Researcher: The target is an antibiotic biosynthesis monooxygenase from an uncultured Draconibacterium species; the sequence may be one domain of the protein.
Target sequence: MMFSVIYSFQVKKGSEKLFEADWKELTKMFRDFAGGLGSRLHLAEENSYIAYAQWPNKKAWEEAGNKLPEEALEVRIRMRNSCEAMKTLHQLHLVEDMLVK
Starting nanobody: EVQLVESGGGLVQPGGSLRLSCAASGVTSDSYTMGWFRQAPGKGREFVATHRVIGTTYRTNYADSVKGRFTISRDNAGNSVYLQMNSLRAEDTAVYYCLFHHVTKSDGPLGYDYWGQGTQVTVSS

Predicted structure:
Amino acid sequence: MMFSVIYSFQVKKGSEKLFEADWKELTKMFRDFAGGLGSRLHLAEENSYIAYAQWPNKKAWEEAGNKLPEEALEVRIRMRNSCEAMKTLHQLHLVEDMLVK
Amino acid sequence: EVQLVESGGGLVQPGGSLRLSCAASGVTSDSYTMGWFRQAPGKGREFVATHRVIGTTYRTNYADSVKGRFTISRDNAGNSVYLQMNSLRAEDTAVYYCLFHHVTKSDGPLGYDYWGQGTQVTVSS
């Protein structure tokens, strides 16, 4: 069963575009190097973002950070510096999928 | 869990050298990154150099602005990382922070960052 993660990002005022750019770059690296299945980034409230990320299984998610190239660390630090807070909110296992394809 | 103790900052003339040290304790992983970021007044924290350990393999990476002048190295026995800074310029003036980064299973790919308290490097004539 597919594994998914919900992340919360509280982004500093004025840093939204920088955050989004770094988030995109990091997400591409997870897909290219670590087996990530993609992610959606949502604006929930002013400066509050929620990301939904998909992984083949929990082990892939747990090991992904060690598979990234050296360039990912700088991107991750920049993205974190754009935030007041970052949290992993939920780890999810898919039970039913009724989305329109 | 990981603690970092930095040393080696100071005041130096342009063209001079300094060697920064960062000792890590509490390290239990065979794969991690140590390195240096710096922050000048009014600016964000900027990447300087990293030393990444993956099992028995090592990789170093440098910001373009410091290549050829700065060298990062590691003392395997003490879990210490060093930054040799040569040919210092006024633009290198900043607080230098040691970074320790690793991932754990419970936190996934975002991992943990541990930062030192920072050490001031001032390059002034």
Residues are numbered sequentially along each chain, not by an antibody scheme. The structures and outcomes here are all computed, not measured: they come from a model's own scoring of the interface it predicts. The first variant is R59Y, in CDR2. How does it fare?

Modeller: It is predicted to be neutral, so the parent stays as it is. In the parent, R59 only grazes the target's E70, a helix residue, and the model shows no salt bridge between them. Y59 has no steady contact with the target at all. The likely reason for the flat result is that R59 contributes little that could be lost, even though its charge is opposite to that of E70.

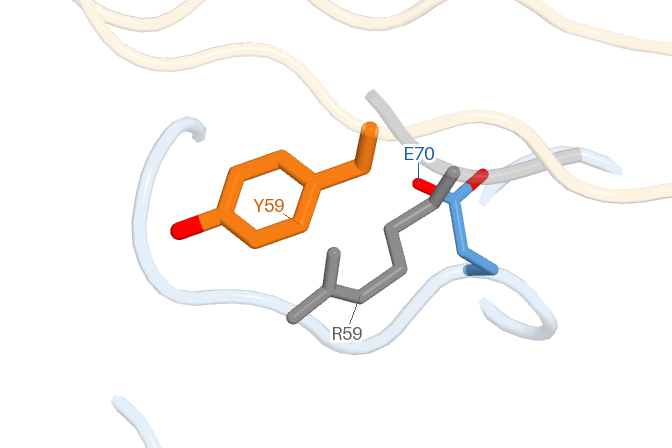
Close-up of R59Y, with the old side chain in gray, the new one in orange and the target's E70 in blue. These views use one predicted model apiece and draw its polar contacts as dashes; the text goes by what most predictions agree on, which may be fewer bonds.

Researcher: Next is L99I, at the start of CDR3. What does exchanging one branched aliphatic side chain for another do?

Modeller: The modelled interface is essentially unchanged, and L99 stays in the parent. L99 lies against the target's L73, on a helix. I99 rests instead on I77, further along that helix. Both side chains are greasy and similar in size, and both find a nonpolar partner, which probably explains why the exchange costs nothing.

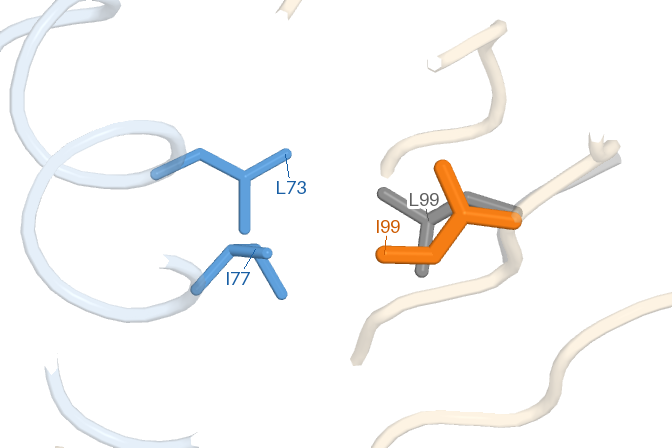
Close-up of L99I with the target's L73 and I77.

Researcher: And L99R, at the same position?

Modeller: The modelled interface deteriorates, and the parent is kept. L99 has its nonpolar contact with the target's L73, whereas the model cannot settle on a placement for R99, so there are no new contacts to interpret. The inference is that a long, charged side chain is a poor substitute for a greasy one beside L73. That fits with isoleucine being tolerated here.

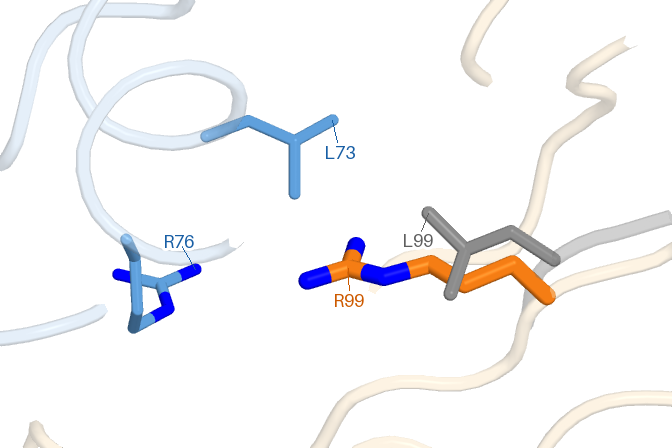
Close-up of L99R with the target's L73 and R76.

Researcher: Further along CDR3, what happens with S106D?

Modeller: This substitution is predicted to be neutral and is not carried forward. S106 sits at the edge of the interface, lightly touching the target's W61 and Q91. D106 keeps those light touches and adds another to T88, on a strand. A negative charge seems to matter little where the side chain makes no firm contact.

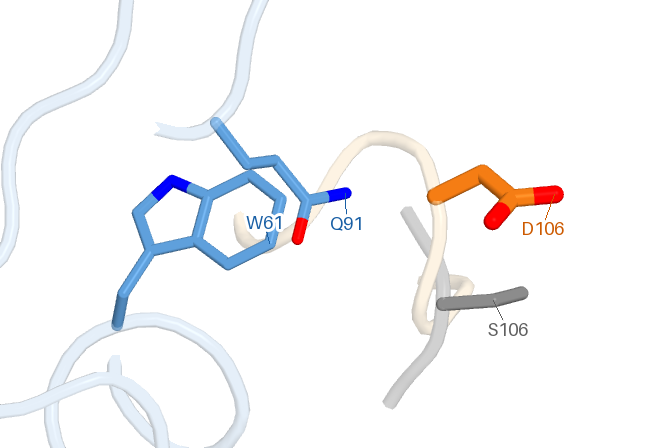
Close-up of S106D with the target's W61 and Q91.

Researcher: Does S106A, which removes the polar group altogether, behave differently?

Modeller: No, it too ranks level with the parent, which remains in place. A106 makes the same faint contacts with the target's W61 and Q91 as S106 does. Serine's hydroxyl therefore appears dispensable in this setting, in keeping with the absence of any hydrogen bond from it in the model.

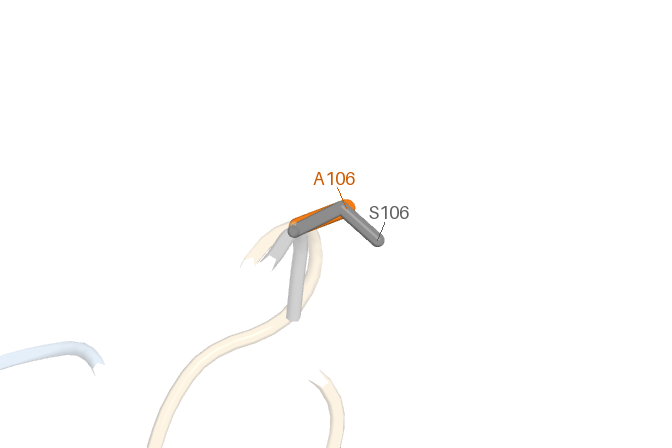
Close-up of S106A, where no target residue is close enough to be drawn.

Researcher: G108F puts a large aromatic ring where CDR3 has no side chain. What is the prediction?

Modeller: There is no clear change, so G108 is retained. Yet the contacts shift a great deal. G108 merely brushes the target's W61, while F108 packs against L26, F30, G65, L68, A72 and R76, and its backbone hydrogen-bonds to R76. Nearby, P109 gains Y7 but loses W61 and A64, L110 gains K87 and T88, and V103 loses G65. The gains and losses may offset one another. A longer contact list, at any rate, does not bring a better predicted interface here.

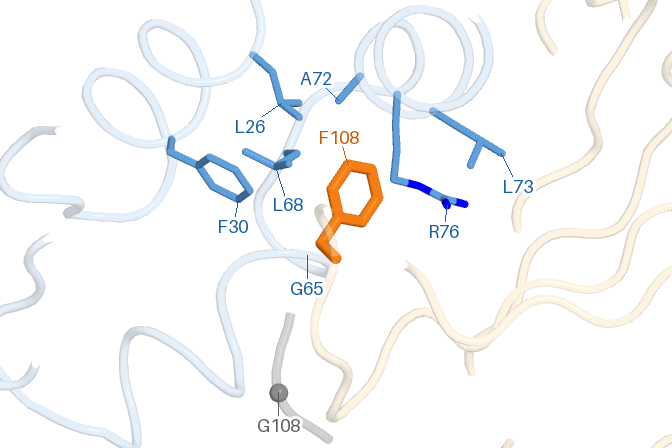
Close-up of G108F, the old binder laid onto the new pose, with the target's L26, F30, G65, L68, A72, L73 and R76.

Researcher: Now Y112V, near the end of CDR3. Does trading an aromatic side chain for a small aliphatic one matter?

Modeller: It is predicted to be beneficial, and Y112V is carried forward into the new parent. Neither Y112 nor V112 has a steady contact with the target, so the gain cannot be traced to the side chain itself. Two hydrogen bonds appear elsewhere: the side chain of the binder's R52 reaches the backbone of the target's G65, and D107 reaches T88. A smaller residue may let the loop settle differently, but the contacts do not establish that.

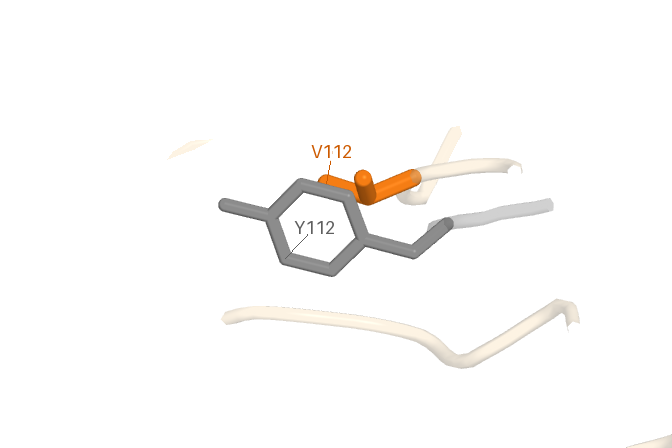
Close-up of Y112V, where no target residue is close enough to be drawn.

Researcher: On that parent, consider T33S + L99S + L110D, one substitution in CDR1 and two in CDR3.

Modeller: The modelled interface deteriorates sharply, and none of the three is kept. In the parent, T33 packs on the target's L73, L99 on L73 and I77, and L110 on Y7 and M86, with a backbone hydrogen bond from L110 to R76. None of the replacements has a placement the model is sure of. Putting small polar and charged groups where leucines meet nonpolar surface plausibly hurts, but the three changes came together, so the damage cannot be divided among them.

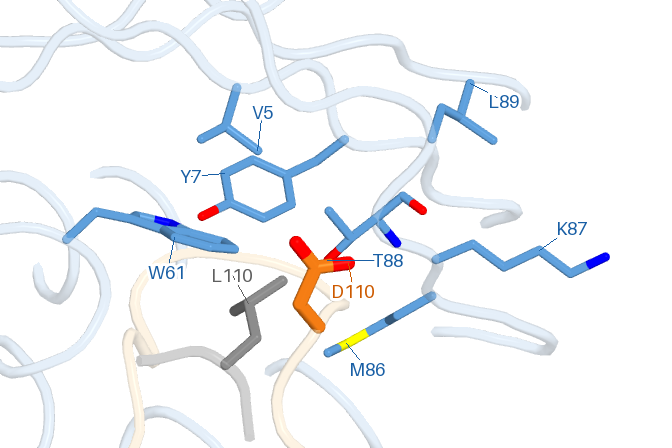
Close-up of L110D, the variant laid onto the earlier design's pose, with the target's V5, Y7, W61, M86, K87, T88 and L89.

Researcher: What about another triple, S106T + G108R + D113K, all within CDR3?

Modeller: This one is predicted to be strongly deleterious, and the parent is unchanged. S106 and G108 have only light contacts there, but D113 forms a salt bridge with the target's R76. None of the new side chains is placed reliably. K113 would bring positive charge towards an arginine, a likely source of trouble. Still, nothing here isolates it from the other two substitutions.

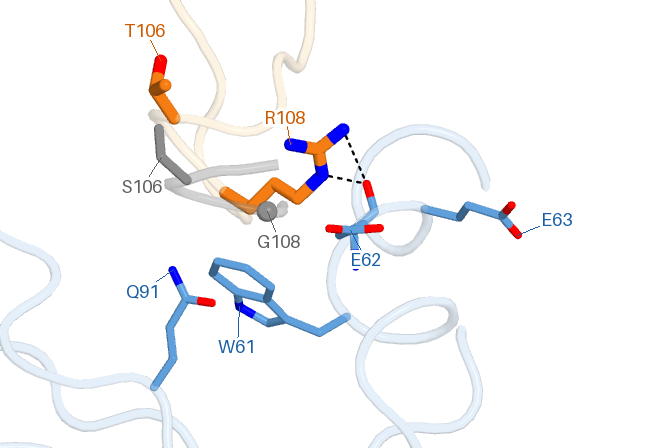
Close-up of G108R and S106T with the target's W61, E62, E63 and Q91.

Researcher: D113Y changes that acidic position alone. How does it rank?

Modeller: Below the parent, so D113 stays. Y113 packs on the target's R76 and R80, but the salt bridge to R76 is gone. Hydrogen bonds from R52 to the backbone of G65, from H101 to R76 and from D107 to T88 also disappear. In return, F37 touches E74, L110 touches F30, and the backbone of P109 bonds to R76. It seems that an uncharged ring, even while touching both arginines, does not make up for the lost acid.

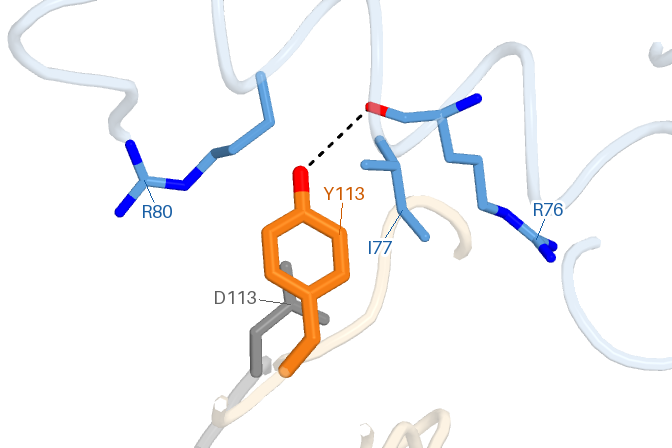
Close-up of D113Y with the target's R76, I77 and R80.

Researcher: D107L removes a different acid from CDR3. Does that matter?

Modeller: Not noticeably: the variant is predicted to be neutral, and D107 remains. D107 hydrogen-bonds to the target's T88, while L107 just skims Y7, W61 and T88. On this parent, that single hydrogen bond appears to be worth little, or its loss is balanced by something the contacts do not show.

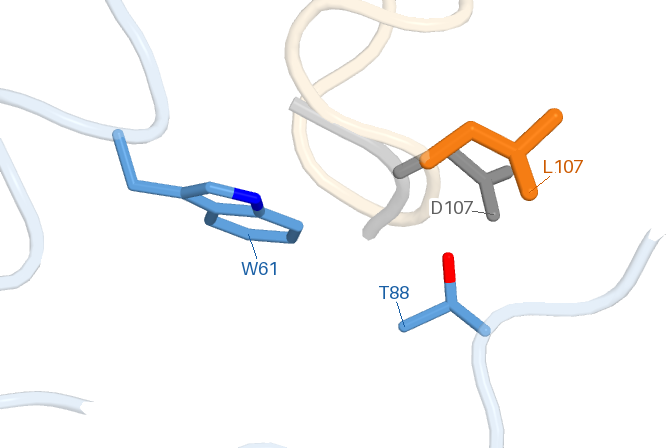
Close-up of D107L with the target's W61 and T88.

Researcher: G108A is a much smaller step than phenylalanine at that position. What does the model say?

Modeller: It calls the substitution neutral, and glycine is kept. A108 turns light touches on the target's W61 and E62 into real packing. Around it, P109 gains Y7 but loses A64, L110 gains F30 and R76, and the hydrogen bonds from R52 to the backbone of G65 and from D107 to T88 vanish. As with F108, extra contact comes with losses elsewhere, which may be why there is no net gain.

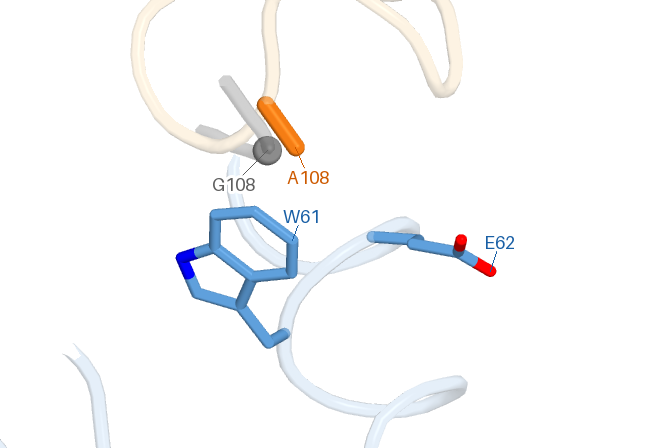
Close-up of G108A with the target's W61 and E62.

Researcher: L110R tests the leucine in CDR3 on its own. What is the result?

Modeller: The modelled interface deteriorates, and L110 stays. The leucine packs on the target's Y7 and M86, and its backbone hydrogen-bonds to R76. R110 keeps only M86, and the hydrogen bonds made by R52 to G65 and by D107 to T88 are lost too. A charged side chain is probably ill suited to this largely nonpolar patch, especially with the target's own R76 nearby.

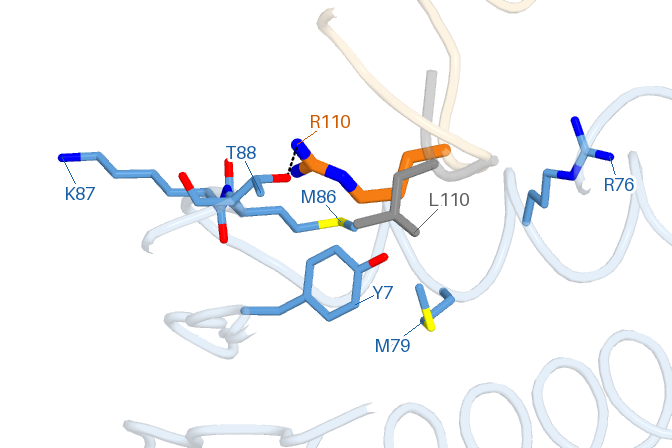
Close-up of L110R with the target's Y7, R76, M79, M86, K87 and T88.

Researcher: Returning to position 107, how does D107V compare with the parent?

Modeller: It is on a par with it, so aspartate is retained. V107 still hydrogen-bonds to the target's T88, now through its backbone. Together with the result for D107L, this suggests that position 107 does not depend on an acidic side chain.

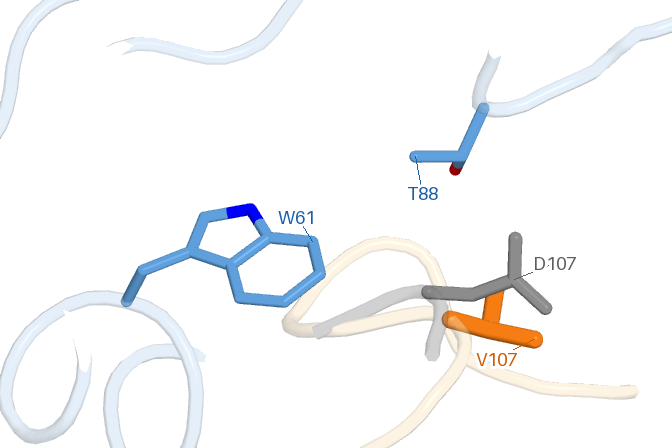
Close-up of D107V with the target's W61 and T88.

Researcher: H101F replaces a polar aromatic residue in CDR3 with a purely hydrophobic one. Which way does it go?

Modeller: The modelled interface improves by a wide margin, and H101F joins Y112V in the parent. H101 packs on the target's L73 and R76 and hydrogen-bonds to R76. F101 gives up that bond but keeps both packing contacts. In addition, the backbone of G111 now bonds to R76, and D113 packs on I77. The probable reason is that a greasier ring suits L73 better, while still lying well against the arginine.

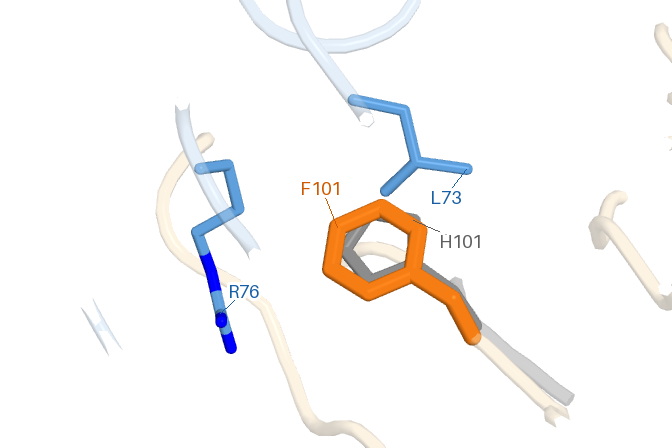
Close-up of H101F with the target's L73 and R76.

Researcher: On this new parent, what does D113Q do?

Modeller: It is predicted to be severely deleterious and is dropped. D113 has a salt bridge with the target's R76 and packs on I77; Q113 packs on R80 instead. The backbone of P109 gains a bond to R76, but G111 loses its own, D107 loses T88, and P109 loses W55. Glutamine is polar but uncharged, so the missing negative charge is a reasonable suspect, as it was with tyrosine.

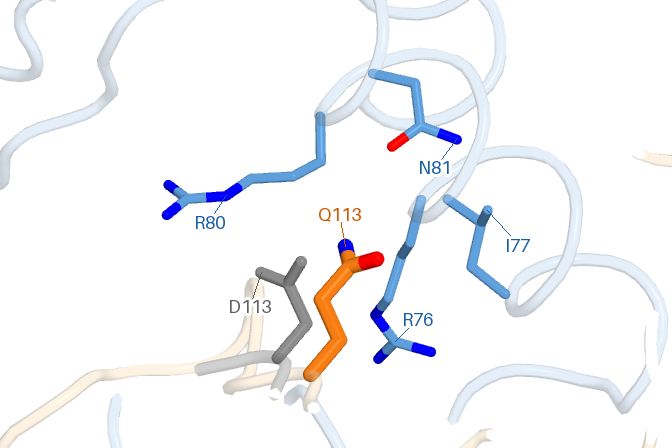
Close-up of D113Q with the target's R76, I77, R80 and N81.

Researcher: S106E + D107L + D113P changes three CDR3 positions at once. How does that combination fare?

Modeller: It is predicted to be beneficial, and all three substitutions enter the parent. The backbone of E106 hydrogen-bonds to the target's T88, L107 packs on K87, and P113 packs on R80. F101 now also reaches I77, L99 gains L73, and F37 gains E74. The costs are the D113 salt bridge to R76, the backbone bond from L110 to R76, T33's contact with L73 and P109's with W55. So the acid at 113 can be given up in this context, though which substitution brings the benefit is unresolved.

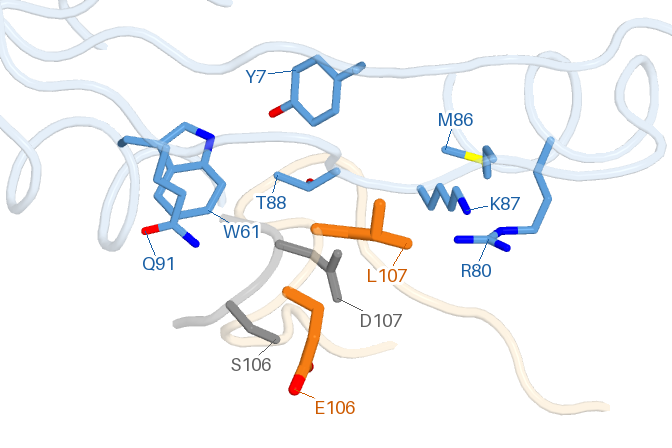
Close-up of D107L and S106E with the target's Y7, W61, R80, M86, K87, T88 and Q91.

Researcher: And F101R, on that parent?

Modeller: The modelled interface worsens drastically, and F101 is kept. F101 packs on the target's L73, R76 and I77, while R101 has no placement the model trusts. Swapping a hydrophobic ring for positive charge beside an arginine plausibly costs both packing and electrostatics.

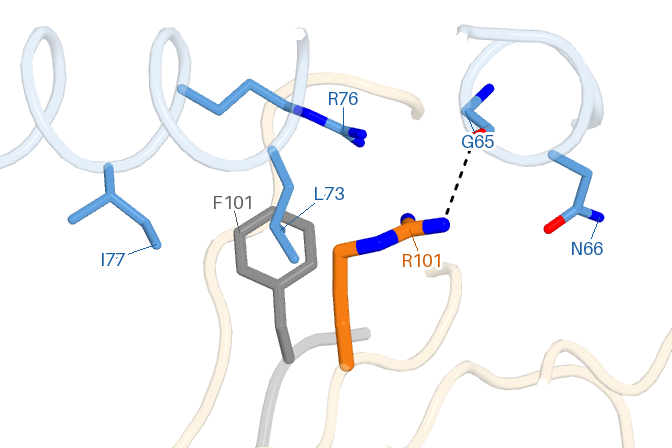
Close-up of F101R with the target's G65, N66, L73, R76 and I77.

Researcher: Which design is the overall best, then?

Modeller: It is the parent used for that last comparison, carrying H101F, S106E, D107L, Y112V and D113P. Its modelled interface is far better than that of the starting nanobody, and its pose is predicted with confidence.
Final sequence: EVQLVESGGGLVQPGGSLRLSCAASGVTSDSYTMGWFRQAPGKGREFVATHRVIGTTYRTNYADSVKGRFTISRDNAGNSVYLQMNSLRAEDTAVYYCLFFHVTKELGPLGVPYWGQGTQVTVSS

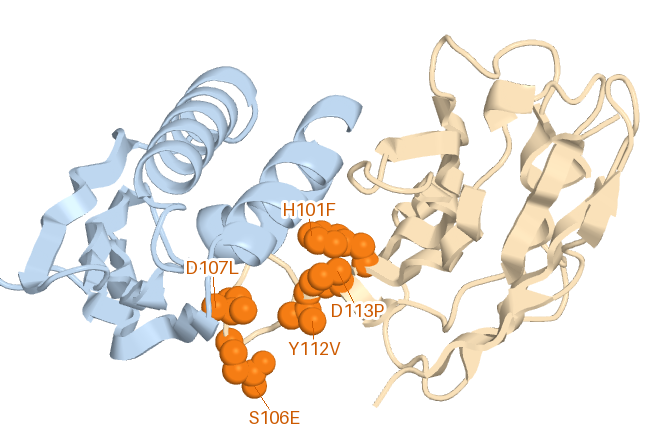
The whole final complex, target in pale blue and binder in pale orange, with the side chains that differ from the start as orange spheres.

Researcher: What does this target want from a binder?

Modeller: The predictions favor a hydrophobic CDR3 core. Position 101 calls for an aromatic, nonpolar side chain against the target's L73, R76 and I77: phenylalanine is preferred to histidine, and arginine is strongly disfavored. Position 99 wants an aliphatic residue on L73 and I77, where leucine and isoleucine do equally well. Position 110 suits leucine, which in the final model packs among Y7, F9, F30 and M86. Arginine is unfavorable at both 99 and 110.

In the final model, P109 fills in against F30, W61 and A64. R52 pairs with E70 and hydrogen-bonds to the backbone of G65, N66 and L68, while the framework residues F37, F47 and W115 add packing on E74 and I77. None of these was varied, so their importance is inferred from contacts alone.

Other positions are more forgiving. At 106 and 107, several side chains are neutral when changed singly, and at 108 neither alanine nor phenylalanine helps. Position 112 favors valine over tyrosine for reasons the contacts leave open. Position 113 needs care: aspartate is better than tyrosine or glutamine when changed alone, yet proline is accepted alongside S106E and D107L, so an acid there is useful but not indispensable.

Above all, avoid placing positive charge on the L73, R76 and I77 face, and do not count added contacts as a gain if they displace others.